The target is a Cyanovirin-N domain-containing protein from Alphaproteobacteria.

Target sequence: MKLIPAFLGVILLATSAQADGYGFRTPSGNIYCNGSLDGGDISCTIAERSSGPVLPRPGWCNGYWGHTFTLNRYGPVQMECSQAAPRKSSYTDVAPYGETGHFAEITCQSERSGLTCRNAEGHGFMLSRRVQQLF

Starting binder: MPYEINAHILYAEKIGKDGSLLADVMVLFKEEGESIPTVFLKKIEAKSLDDLIKKVVKEVKKEYPQYKDLKESDLKKKFEKDPEKALKEEAG

Co-folded model of the target and the binder:
Amino acid sequence: MKLIPAFLGVILLATSAQADGYGFRTPSGNIYCNGSLDGGDISCTIAERSSGPVLPRPGWCNGYWGHTFTLNRYGPVQMECSQAAPRKSSYTDVAPYGETGHFAEITCQSERSGLTCRNAEGHGFMLSRRVQQLF
Amino acid sequence: MPYEINAHILYAEKIGKDGSLLADVMVLFKEEGESIPTVFLKKIEAKSLDDLIKKVVKEVKKEYPQYKDLKESDLKKKFEKDPEKALKEEAG
């Protein structure tokens, strides 16, 4: 009657399958983010927007475009093609307006105006209902 | 060299009773041949929209001397499209 360390690690991974990363949302839930626990990456999704996509849809994208943005600690923002419709998040972790989060060299600032994330090179994005902008 | 300007009041709220605003403002300068614009993004307290525009011009020129020729009229045309939306829309 004892847990095997590898299966105990699997049990911990089963309880922490989502805990190998982080997830949070803005207060309204219209923007949510997640990434690896080491903090060197972040992927953010905006559910509802009143503007078109910040960059035109590429020919290879058959899904939703202009909603999901990925940023690593270095390099430019990558826009993602999502097969799932973007939806507001009910994540329990909320980034209050005025708060800045640090994910290794990536910083994200939550404001009533939107969510702004930047990496070590100054690349990043600002997401809001009316405006999405890359840096 | 020529550049294209876009500007947004991303969010604004009235402060006090004198019509003053606290506004998050974004101004974008896209130069010919550039894929990523230069971004001015700042929270500014102003007494009116006109005061906000004056302060934005001053702050942009301080932060980005290459845009020393920026005029208030360049921004006024950009902001007038969405003032009501900026006051009512919660972005995040």

Nothing here is measured: every structure and every outcome is a computed prediction.

What happens with L10Q, when the binder's L10 rests against the target's S113, M126 and V131 and hydrogen-bonds through its backbone to R130? Binding is predicted to weaken greatly, and the starting design remains the baseline. The mutant has no reliable bound pose. A polar amide is probably a poor replacement for leucine on this largely nonpolar patch.

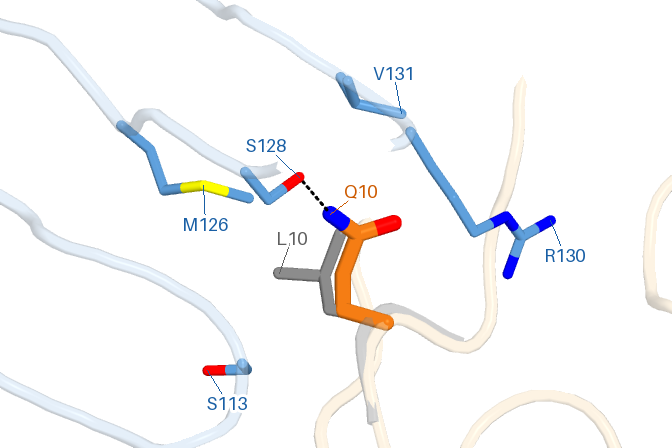
L10Q beside target S113, M126, R130 and V131, with the old side chain gray, the new one orange and target residues blue. Each close-up shows one of several predicted models, with close polar atoms joined by dashes; a bond that most other predictions lack is treated as absent in the text.

How do I36T and E90D fare together? I36 touches the target's F135, while E90 hydrogen-bonds to Y97 and forms a salt bridge with R112. The pair is predicted to be tolerated, with no real change, so the baseline stands. T36 still meets F135, and the shorter D90 keeps the salt bridge but loses Y97, which suggests that this contact is dispensable.

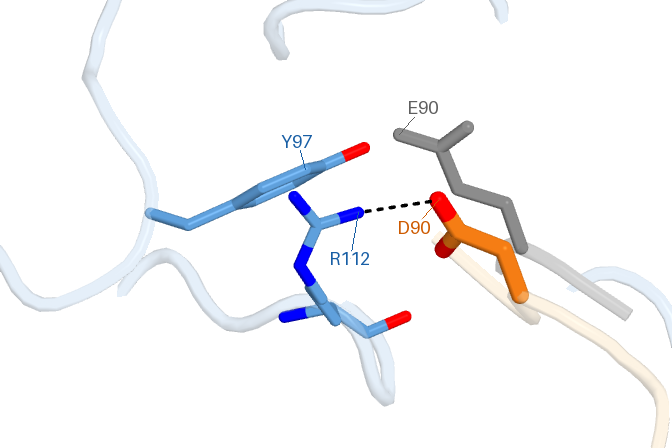
E90D with target Y97 and R112.

What about E13D with A91L? E13 only grazes the target's R112, whereas A91 pairs backbones with R112 and lies against S113 and S128. The calculation disfavors this mutant, and it is dropped. D13 finds no steady partner. L91 adds a backbone bond to R129, but the binder's G92 loses its bond to Y97, so the larger side chain may displace the tail.

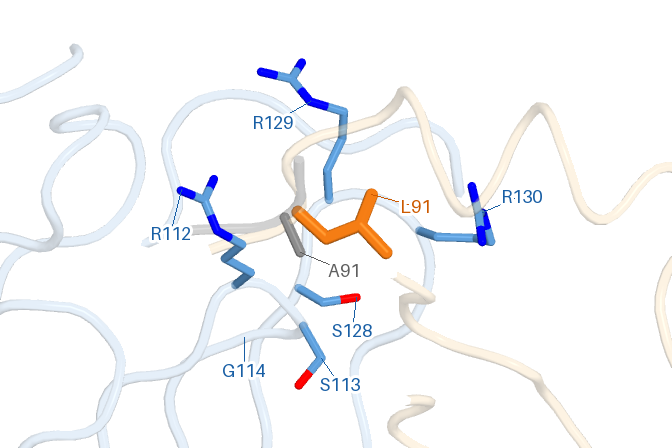
A91L with target R112, S113, R129 and R130.

Where do D24Y and E89T lead? D24 hydrogen-bonds to the target's S113, close to the like charge of E111, and E89 forms a salt bridge with R130. The mutant is predicted to bind far more weakly and is set aside. No dependable pose emerges. Lost polar contacts or crowding by the tyrosine could be responsible, but the substitutions cannot be judged separately.

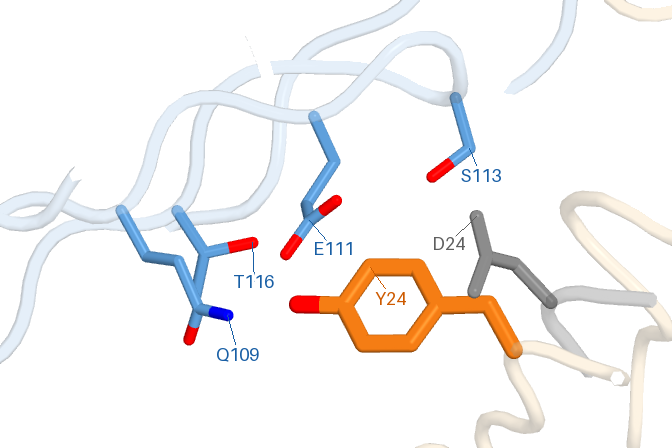
D24Y with target Q109, E111, S113 and T116.

Suppose L10I, P37W and E89K come together? L10 sits on the target's M126 and V131, P37 brushes Q133 and L134, and E89 pairs with R130. The combination is predicted to weaken binding, leaving the baseline in place. Its pose is uncertain, so contacts offer no explanation, although a lysine facing R130 would exchange attraction for repulsion.

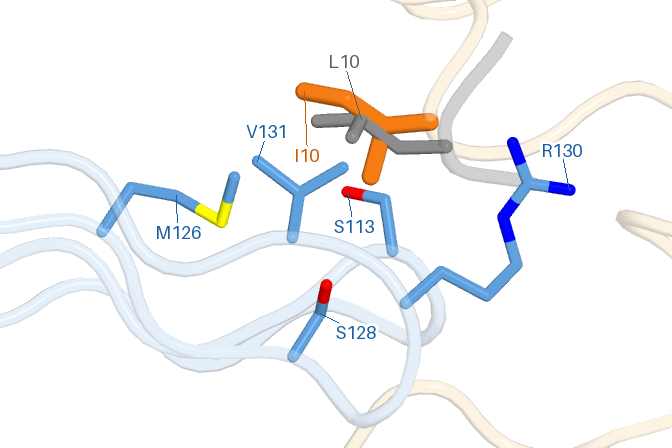
L10I with target S113, M126, R130 and V131.

What do I36V and G92E do? I36 lies against the target's F135, and the terminal G92 uses its backbone to bond with T26, S28, Y97 and R112. This mutant is predicted to bind more tightly and becomes the baseline.

The E92 side chain now hydrogen-bonds to T26, S28 and Y97, while its backbone holds R112 and reaches N30. V36 shifts to G122 and H123, the binder's L28 and P37 pick up F135, and H8 bonds to Q133. The tail gives up its E89–R130 and E90–R112 salt bridges. A carboxylate among hydroxyl donors is a plausible source of the gain, though V36 may contribute.

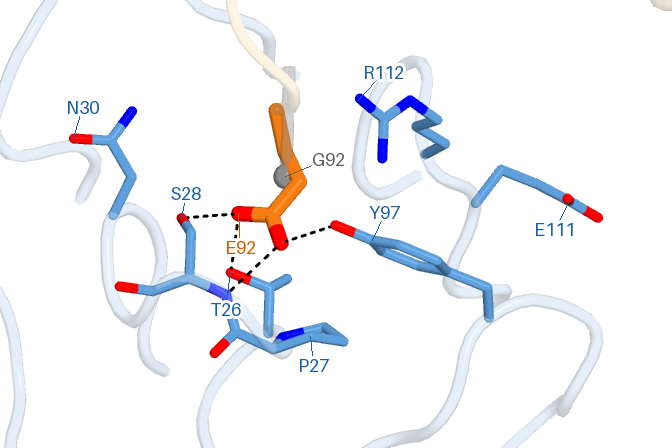
G92E with target T26, S28, N30, Y97 and R112.

How does L41F fare alone, given that L41, on the binder's third strand, contacts the target's T116? It is predicted to be damaging and is not kept. F41 only skims Q109, E111, S113 and T116. In this setting, the ring apparently finds no snug place to replace the leucine's contact.

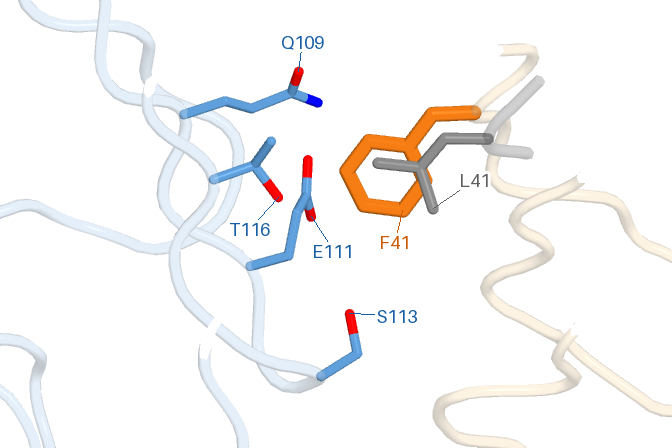
L41F with target Q109, E111, S113 and T116.

What follows from A91W and E92Y? A91 now leans on the target's R112 and bonds through its backbone to R129, while E92 holds T26, S28 and Y97. The calculation strongly disfavors the pair, and the baseline stays. W91 hardly meets the target, and Y92 lies against R112 with a backbone bond to R129. The hydroxyl network is gone, probably because the aromatic tail cannot fit where the smaller one did.

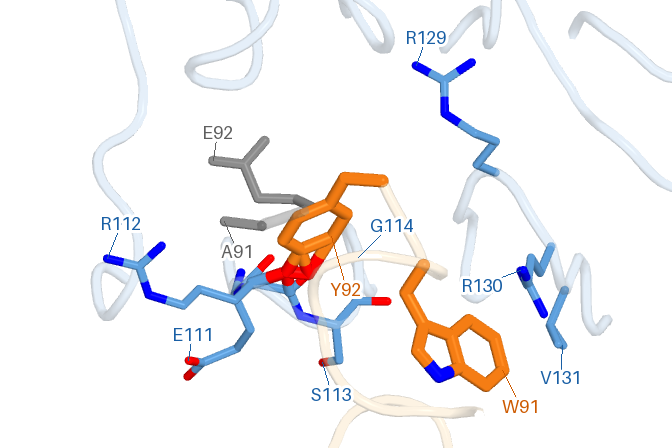
E92Y and A91W near target R112, S113, R129 and R130, with the old binder laid onto the new pose.

And A91M by itself, replacing the alanine that touches the target's R112 and R129? Binding is predicted to weaken, so alanine stays. M91 keeps both contacts, but the binder's E89 and E90 no longer lie against R129. A longer side chain here seems to unsettle its neighbors.

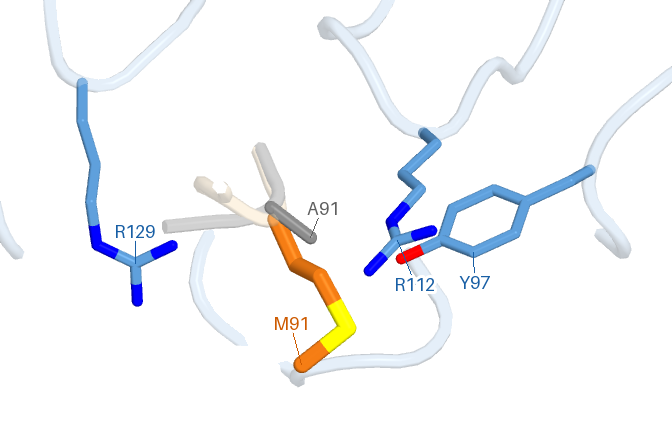
A91M with target Y97, R112 and R129.

What if H8Y, E90K and A91F are combined? H8 touches the target's V131 and hydrogen-bonds to Q133, E90 forms a salt bridge with R129 near E48, and A91 rests on R112. The mutant is predicted to be severely damaging and goes no further. Y8 loses the Q133 bond, K90 puts a positive charge beside R129, and F91 adds contact with Y97. Charge repulsion is a likely cost, though any of the substitutions could share responsibility.

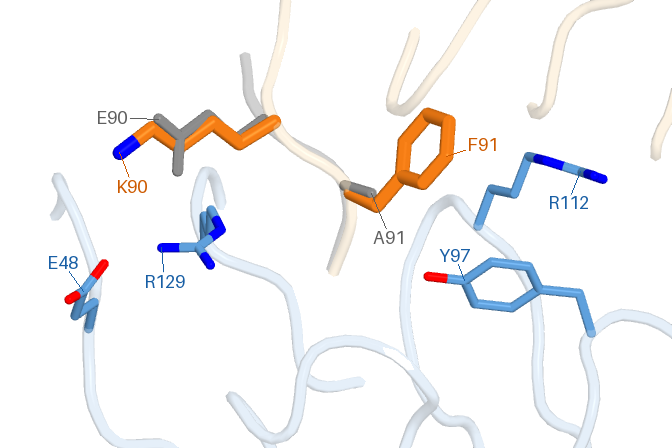
A91F and E90K with target E48, Y97, R112 and R129.

What comes of I9K with S35T, where I9 bonds to the target's R130 through its backbone and S35 scarcely reaches H123? The pair is predicted to weaken binding sharply, and neither is retained. No convincing pose is found. Lysine might disturb the binder's first strand or repel R130, but there are no contacts to confirm either idea.

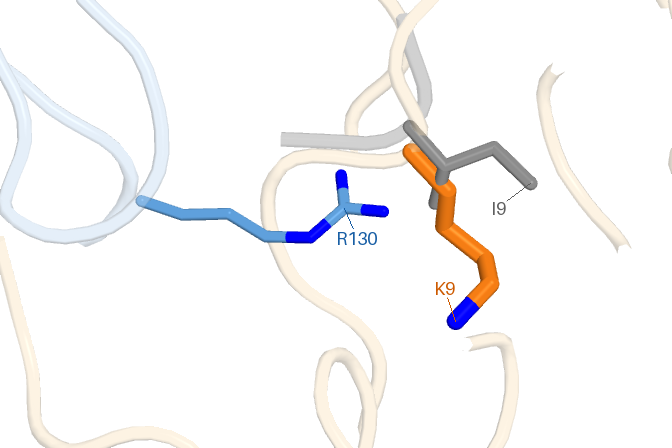
I9K with target R130.

How does E92D compare, shortening the acid that bonds to the target's T26, S28 and Y97? It is predicted to be advantageous and gives the new baseline. D92 keeps those hydrogen bonds, with less packing on S28, and gains a backbone bond to R129. The binder's D24 also bonds to the backbone of S113. The shorter acid may seat the tail better in this background.

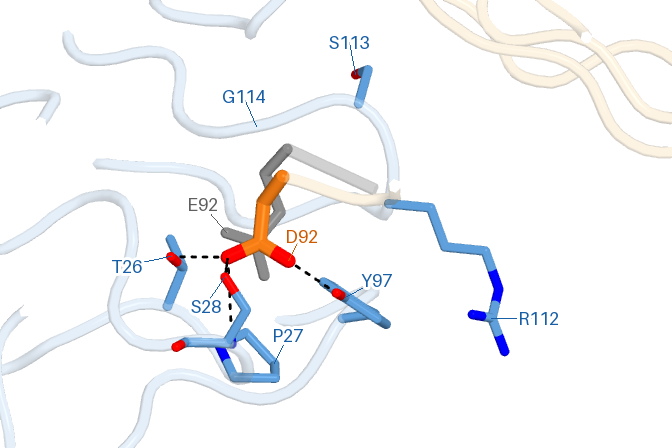
E92D with target T26, S28, Y97 and R112.

What happens when V39P, L41F and D92E arrive together? V39 touches the target's R118 and F135, L41 touches T116, and D92 sits among T26, S28 and Y97. The calculation favors this mutant, and all three substitutions are carried forward.

P39 keeps F135 but leaves R118, while F41 now settles against T116, R118, M126 and F135. E92 preserves the hydroxyl network, and the binder's E89 regains its salt bridge with R130. Since L41F alone was disfavored and E92 merely returns, proline may be making room for the ring. The value of a substitution can depend on its neighbors.

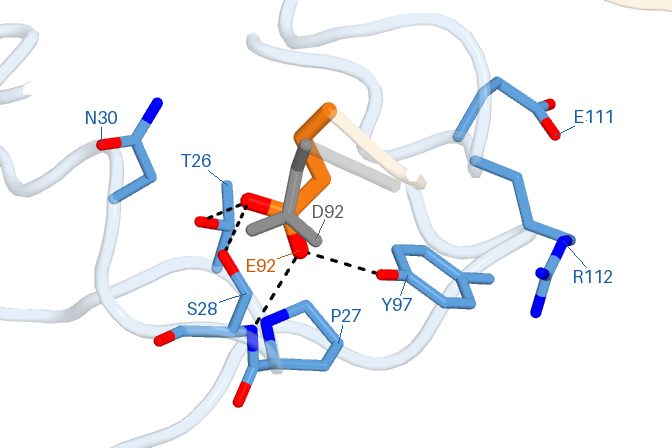
D92E with target T26, S28, N30, Y97 and R112.

What about L10I with P37E? L10 spans the target's S113, M126 and V131, and P37 lightly touches Q133, L134 and F135. Much weaker binding is predicted, so the baseline is unchanged. E37 gains a hydrogen bond to Q133, but I10 retains only M126, and the binder's F41 loses T116 and R118. Isoleucine branches closer to the backbone and may fit poorly, although it is never tested alone.

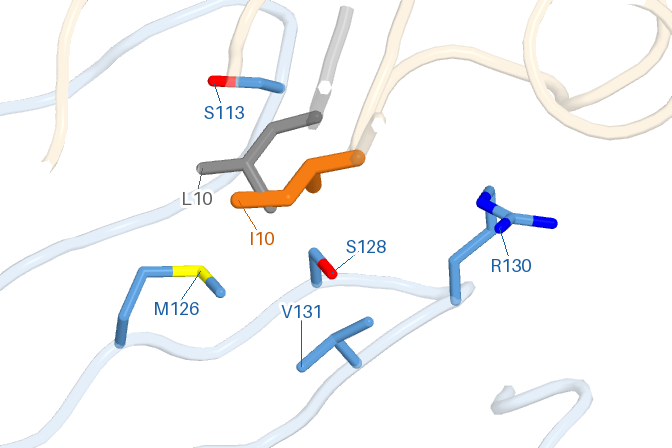
L10I with target S113, M126, R130 and V131.

What is the effect of E89W, which removes a salt bridge to the target's R130? It is predicted to be tolerated, with no clear gain or loss, and is not adopted. W89 lies against R130, while the binder's I9 loses its backbone bond to that residue. The salt bridge appears replaceable, perhaps because an aromatic ring also suits arginine.

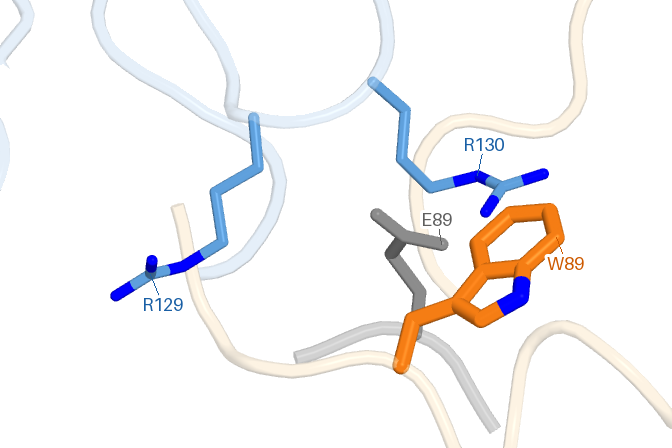
E89W with target R129 and R130.

How do E89Q and A91P fare, with E89 paired to the target's R130 and A91 contacting R112 and R129? They are predicted to strengthen binding, and both enter the baseline. Q89 hydrogen-bonds to R130, and P91 keeps the alanine's contacts. R130 also gains a backbone bond from the binder's L10 and contact with K85. Proline may stiffen the tail without much bulk, but neither substitution can be credited alone.

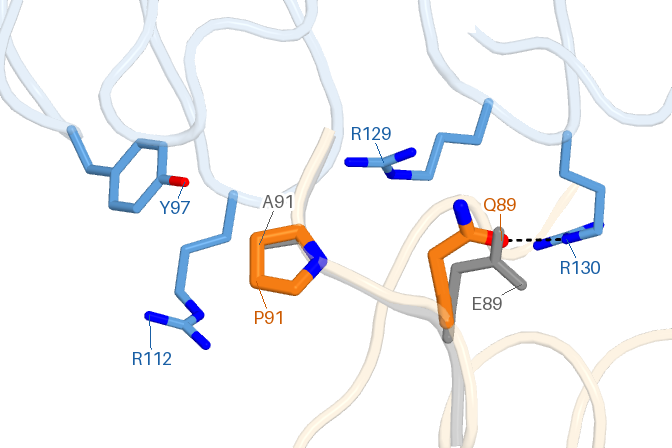
A91P and E89Q with target Y97, R112, R129 and R130.

This mutant is the best overall, carrying I36V, V39P, L41F, E89Q, A91P and G92E. Its modelled interface is confident, and it is predicted to bind far more tightly than the starting design.

Final binder: MPYEINAHILYAEKIGKDGSLLADVMVLFKEEGESVPTPFFKKIEAKSLDDLIKKVVKEVKKEYPQYKDLKESDLKKKFEKDPEKALKQEPE

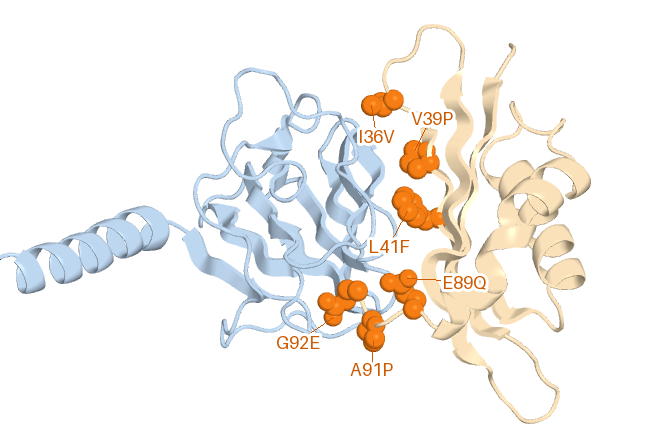
The final complex, with the target pale blue, the binder pale orange and side chains that differ from the start as orange spheres.

What, then, does this target want? On the binder's strands, the predictions favor leucine at 10 against the target's M126 and V131, with the backbone of positions 9 and 10 bonding to R130. They favor phenylalanine at 41, when accompanied by proline at 39, covering the target's T116, R118, M126 and F135. The binder's D24 and K43 supply polar contacts to S113 and E111, though neither is tested alone.

In the binder's tail, the predictions favor an acid at 92, glutamate or aspartate, for the hydroxyls of the target's T26, S28 and Y97. Position 91 does best with compact alanine or proline. An acid at 90 complements the target's R129, while 89 accepts glutamate, glutamine or tryptophan against R130.

The calculations argue against glutamine at 10 and long or bulky side chains at 91. On evidence from combined substitutions only, they also discourage isoleucine at 10, tyrosine at 24 or 92, and lysine at 9, 89 or 90, near the target's arginines.